Side-chain substitutions in a minibinder against a bacterial PqqD family protein

The starting design is a 67-residue minibinder that lays two helices across a surface made of strands and loops on its target, a bacterial PqqD family protein. All structures and binding effects described here are computed, and experiments would be needed to confirm them.

Target sequence: MTRPRYVARSTAIAARALGEETMVMSATNSMLFTLDEIASVIWESADGVTPLEQIVADKICTQYDVTLDVALQDAEALVKGLAEHGILLLSDEPLAFSGRSHKETP

Starting design: NKKIEIIENILNKILKIMEDKLKSDLEKLKSKGLSQEEIIKELDEMLDGYVKERKAIRKIIKKLKSQ

In the binder's first helix, Leu22 and Leu26 rest on target Met25, while Glu27 and Lys30 form hydrogen bonds around target Ala27, Thr28 and Ser30. In the second helix, Leu43, Leu47, Tyr50 and Val51 cover the target's strands, Asp44 and Asp48 form salt bridges with target Arg16, and Arg58 pairs with target Glu21. Each mutant carries one substitution in the binder and is compared with the baseline, the best design up to that point.

(1) The substitution p.Arg58His, in the second helix, is predicted to leave binding about the same. Arg58 forms a salt bridge with target Glu21, whereas the shorter, mostly uncharged histidine makes no lasting contact. The salt bridge therefore seems to contribute little, and the baseline stands.

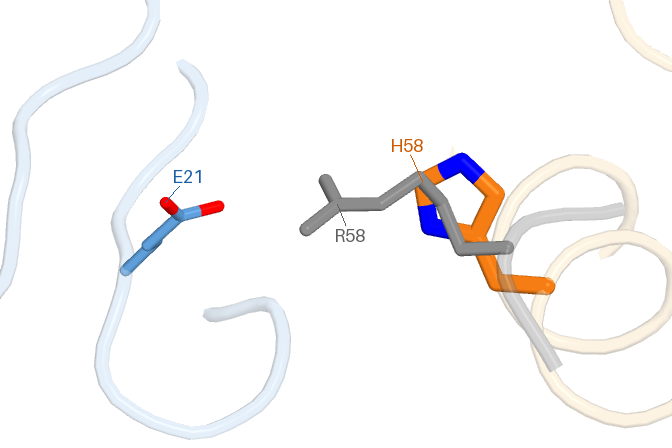
The p.Arg58His site is shown with target Glu21, with the old side chain gray, the new one orange and the target blue. Dashes in these pictures mark polar contacts in a single prediction; the text counts only contacts that most of the models share.

(2) In the first helix, p.Glu27Leu is predicted to impair binding. Glutamate lies against target Ser30 and hydrogen-bonds to it, while leucine has no polar group and only grazes it. Binder Arg58 also loses its salt bridge, although mutant 1 suggests that this matters little. Glu27 is retained.

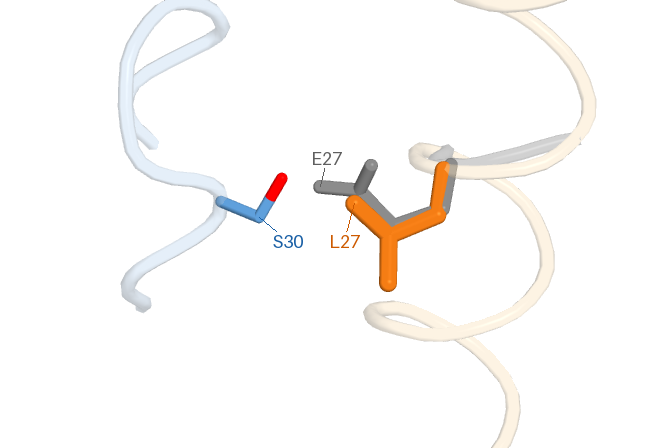
The p.Glu27Leu site is shown with target Ser30.

(3) With p.Leu43Met, in the second helix, binding is predicted to be impaired. Methionine keeps leucine's contacts with target Ala14, Met25 and Ala27 and also reaches Ile13 and Ser26. Binder Leu47 gains target Met25, but binder Lys23, Tyr50 and Val51 lose target Met25, Leu32 and Leu18, respectively. The longer side chain may disturb the seating of the helices, and it is not kept.

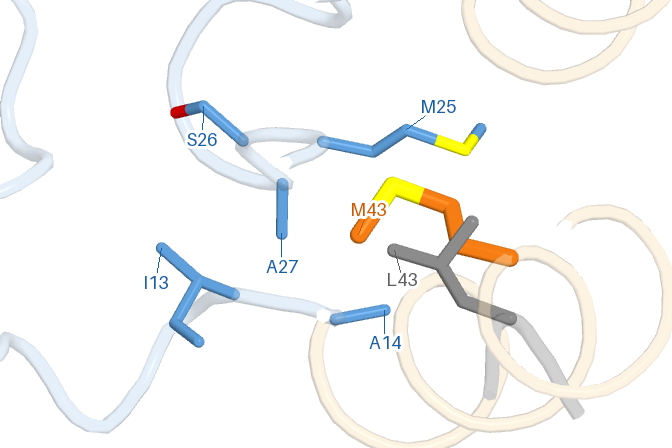
The p.Leu43Met site is shown with target Ile13, Ala14, Met25, Ser26 and Ala27.

(4) Further along that helix, p.Tyr50Arg is predicted to impair binding severely. The tyrosine ring lies on target Met23 and Leu32, whereas the arginine mutant cannot be placed on the target with confidence. A flexible, charged side chain is probably a poor cover for this nonpolar patch. Tyr50 stays.

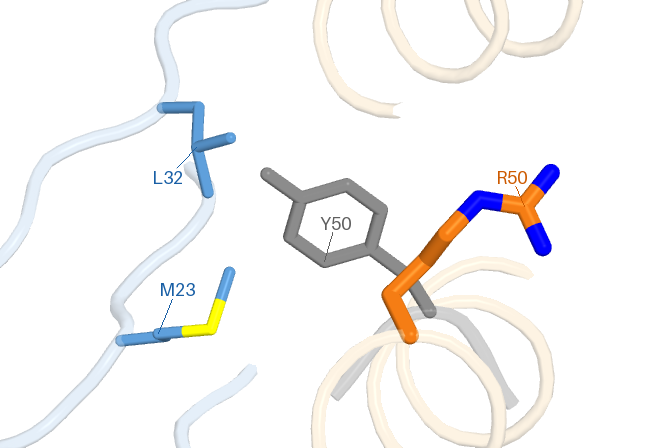
The p.Tyr50Arg site is shown with target Met23 and Leu32.

(5) The mutant p.Glu27Tyr is predicted to impair binding. Tyrosine could in principle replace glutamate's hydrogen bond to target Ser30, but it finds no stable contact, and binder Arg58 again parts from target Glu21. The bulky ring may hold its hydroxyl out of reach of the serine. The baseline is unchanged.

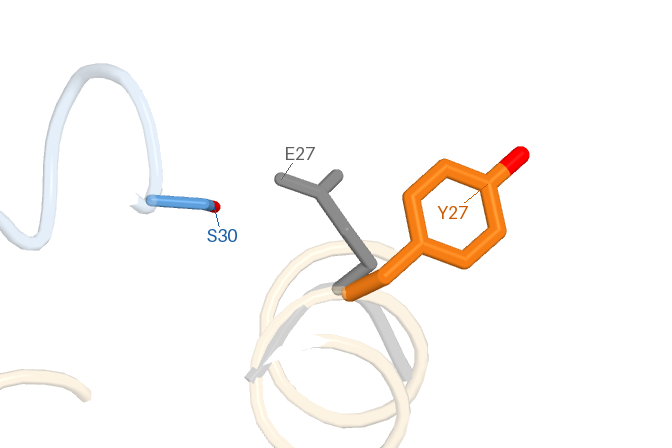
The p.Glu27Tyr site is shown with target Ser30.

(6) In the middle of the second helix, p.Leu47Phe is predicted to improve binding. Leucine contacts target Ala14, Ala15 and Arg16, and phenylalanine extends this footprint to Met23, Val24, Met25 and Leu32. The ring appears to fill nonpolar space that leucine leaves open, outweighing the loss of binder Arg54's contact with target Leu18 and of Arg58's salt bridge. This mutant becomes the baseline.

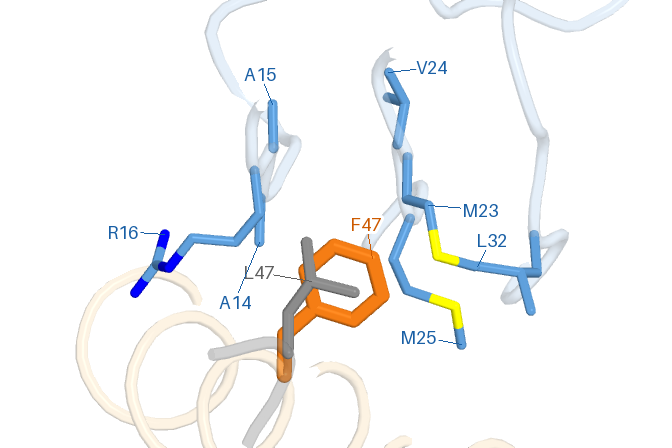
The p.Leu47Phe site is shown with target Ala14, Ala15, Arg16, Met23, Val24, Met25 and Leu32.

(7) A large impairment of binding is predicted for p.Leu22Ser, in the first helix. Leucine sits against target Met25, which the small, polar serine scarcely reaches, and binder Phe47 loses target Arg16. Binder Tyr50 gains target Met23, and Arg58 gains target Leu18 and Glu21, but these contacts apparently cannot replace the hydrophobic cover over Met25. Leu22 is retained.

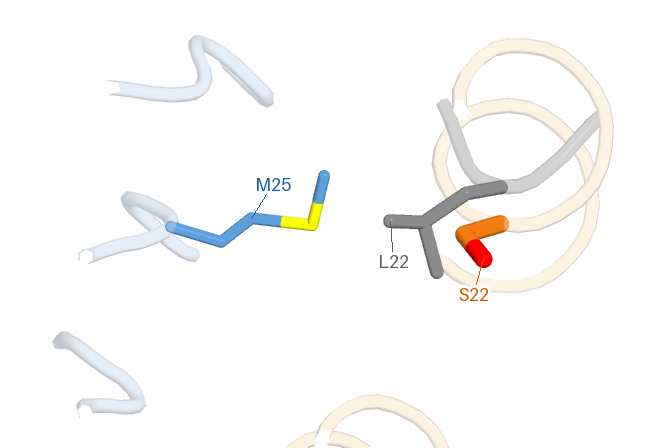
The p.Leu22Ser site is shown with target Met25.

(8) The charge reversal p.Lys30Glu, also in the first helix, is predicted to impair binding. Lysine hydrogen-bonds to the backbone of target Ala27 and Thr28, whereas glutamate only brushes this loop, and binder Glu27 loses its bond to target Ser30. The loop probably presents carbonyl oxygens, to which a carboxylate cannot donate a hydrogen bond. The substitution is dropped.

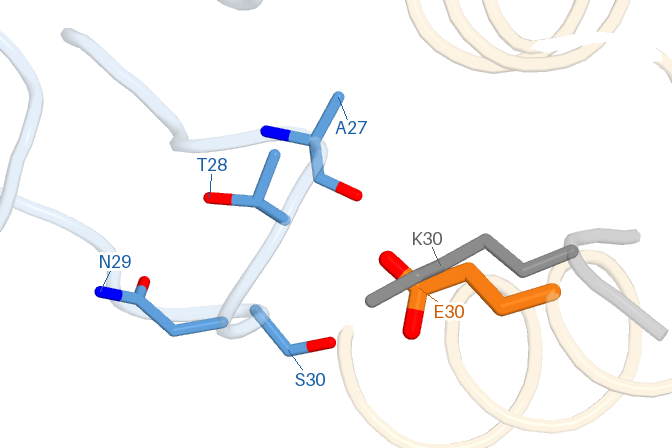
The p.Lys30Glu site is shown with target Ala27, Thr28, Asn29 and Ser30.

(9) For p.Glu27Phe, binding is predicted to be essentially unchanged. Phenylalanine gives up the hydrogen bond to target Ser30 without finding another partner, and binder Leu43 slips off target Met25. The contacts do not explain why this is tolerated when leucine and tyrosine are not, although those mutants come from a baseline without Phe47. The hydrogen bond thus seems dispensable in this setting, but Glu27 stays.

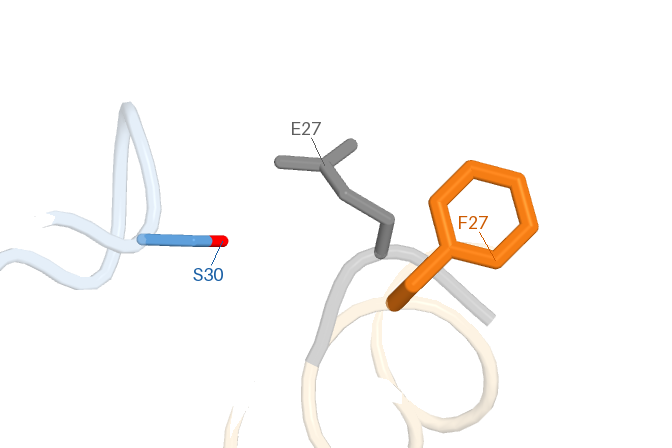
The p.Glu27Phe site is shown with target Ser30.

(10) The substitution p.Leu43Gln is predicted to impair binding greatly. Leucine nestles against target Ala14, Met25 and Ala27, while the glutamine mutant yields no reliable bound arrangement. An amide would probably lack hydrogen-bond partners among these nonpolar side chains. Together with mutant 3, this suggests that both hydrophobicity and shape matter here, and Leu43 is kept.

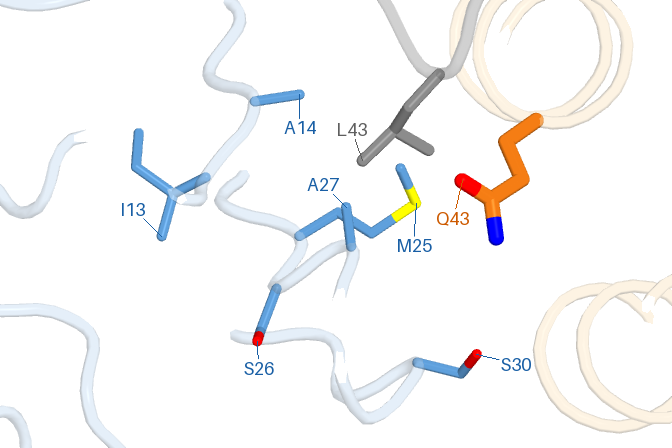
The p.Leu43Gln site is shown with target Ile13, Ala14, Met25, Ser26, Ala27 and Ser30.

(11) In the first helix, p.Leu15Ile is predicted to improve binding. Neither side chain makes sustained contact with the target, yet binder Tyr50 gains target Met23 and binder Arg58 gains target Leu18. The effect is presumably indirect, perhaps a change in how the helices fit together, and the contacts do not establish its cause. Ile15 joins Phe47 in the new baseline.

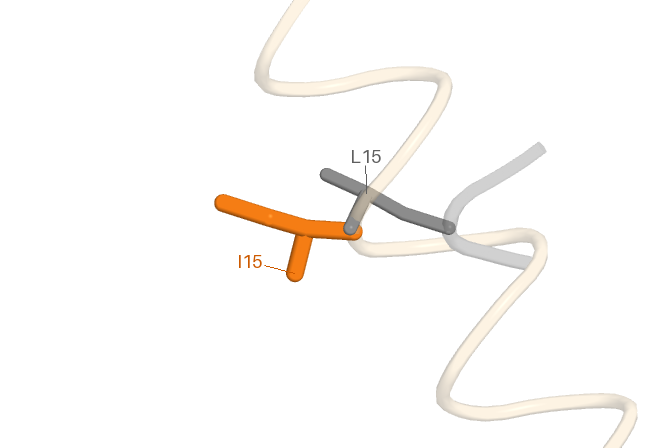
The p.Leu15Ile site is shown, with no target residue near enough to be drawn.

(12) In the second helix, p.Ile39Phe is predicted to impair binding sharply. Isoleucine only skims target Ala27, whereas phenylalanine presses against it. Binder Leu43 shifts from target Met25 and Ala27 toward Ile13, and binder Tyr50 loses target Met23. The ring seems to win its contact by displacing more useful packing, so Ile39 remains.

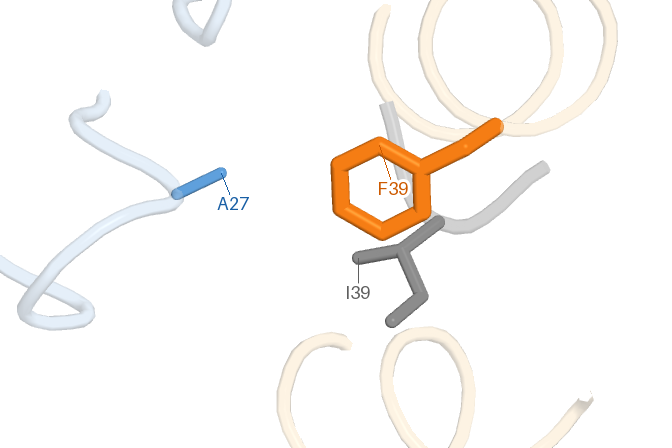
The p.Ile39Phe site is shown with target Ala27.

(13) Binding is predicted to be impaired by p.Asp44Met, in the same helix. Aspartate forms a salt bridge with target Arg16, while the neutral methionine makes only glancing contact with target Ile13 and Ala14. Binder Asp48 also stops packing against Arg16. The acidic side chain probably helps to hold this arginine in place, and it is retained.

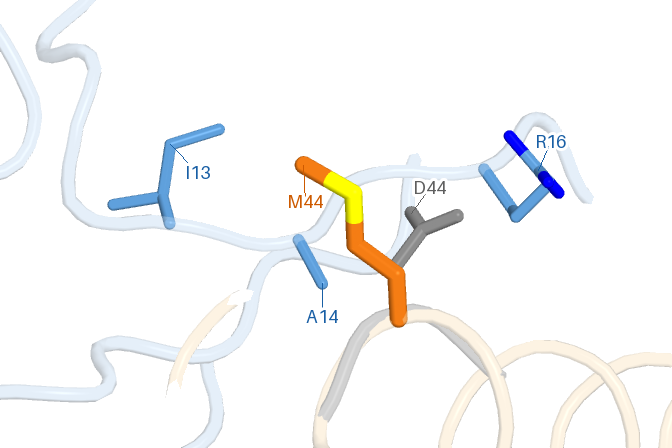
The p.Asp44Met site is shown with target Ile13, Ala14 and Arg16.

(14) The mutant p.Phe47Tyr is predicted to impair binding severely. In the baseline, phenylalanine fits among target Ala14, Ala15, Met23, Val24, Met25 and Leu32, but with tyrosine no dependable complex emerges. The only addition is a hydroxyl, which suggests that the site has no room or no partner for a polar tip. Phe47 stays.

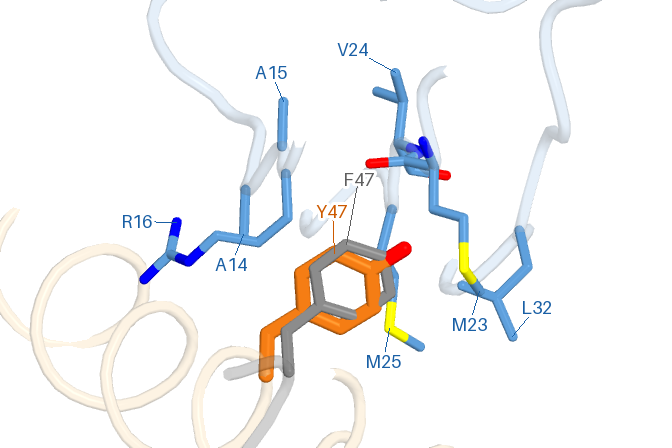
The p.Phe47Tyr site is shown with target Ala14, Ala15, Arg16, Met23, Val24, Met25 and Leu32.

(15) Little change in binding is predicted for p.Lys30Tyr. Lysine hydrogen-bonds to target Ser30 and to the backbone of Ala27 and Thr28. Tyrosine bonds to the backbone from target Ala27 through Ser30 and leans on Ala27 and Thr28, while binder Leu26 loses target Met25 and Arg58 loses target Leu18. Taken with mutant 8, this suggests that the loop needs a hydrogen-bond donor more than a positive charge. The baseline keeps Lys30.

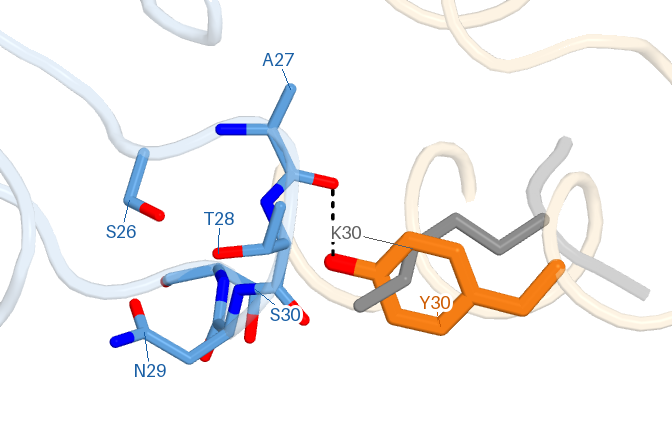
The p.Lys30Tyr site is shown with target Ser26, Ala27, Thr28, Asn29 and Ser30.

(16) The substitution p.Ile39Leu is predicted to impair binding. Leucine meets target Ala27 more closely than isoleucine does, but binder Arg58 loses target Leu18. Since leucine and isoleucine are the same size, shape probably matters as well as bulk, and neither replacement at this position benefits from the closer approach to Ala27. Ile39 is retained.

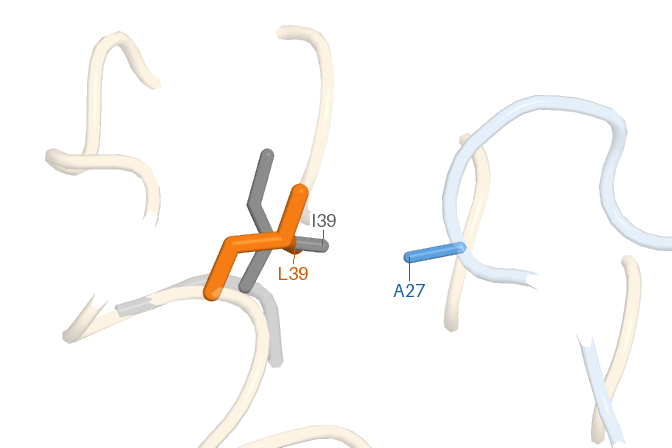
The p.Ile39Leu site is shown with target Ala27.

(17) With p.Leu22Ile, binding is predicted to remain much the same. Both side chains rest on target Met25, and no other contact changes. Given the result with serine, the position seems to need hydrophobic bulk while tolerating either branching pattern. The baseline stands.

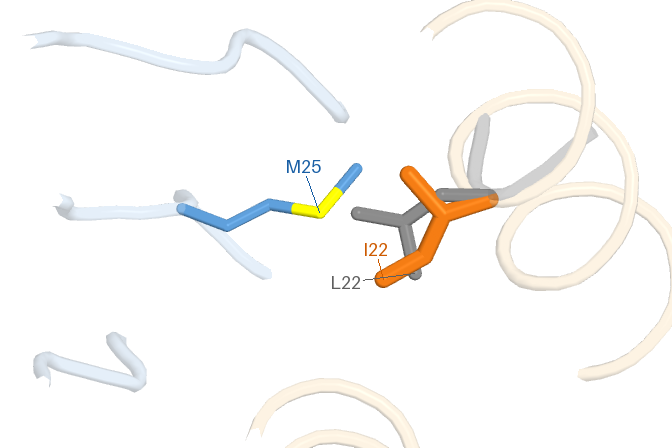
The p.Leu22Ile site is shown with target Met25.

The best design overall is mutant 11, which carries p.Leu15Ile and p.Leu47Phe. Its interface is modelled with confidence, and it is predicted to improve binding greatly over the starting design.

Final design: NKKIEIIENILNKIIKIMEDKLKSDLEKLKSKGLSQEEIIKELDEMFDGYVKERKAIRKIIKKLKSQ

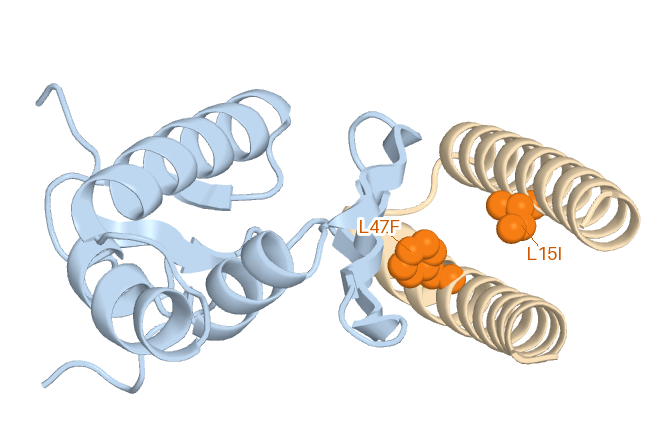
The final complex is shown with the target pale blue, the binder pale orange and the side chains of p.Leu15Ile and p.Leu47Phe as orange spheres.

Against this target, the predictions favor close hydrophobic cover of the strand surface around Ala14, Met23, Met25 and Leu32. On the binder, that means phenylalanine at position 47, leucine at 43, tyrosine at 50, and leucine or isoleucine at 22. At the margins they favor aspartate at 44, facing target Arg16, and a donor such as lysine or tyrosine at 30, facing the target's Ala27–Thr28 loop. Isoleucine is preferred at 39 and, for less evident reasons, at 15. No replacement improves on glutamate at 27, and the salt bridge from position 58 appears dispensable. The predictions weigh against added polarity or charge at 22, 43, 47 and 50, glutamate at 30, and side chains at 39 or 43 that gain a local contact while loosening the packing elsewhere.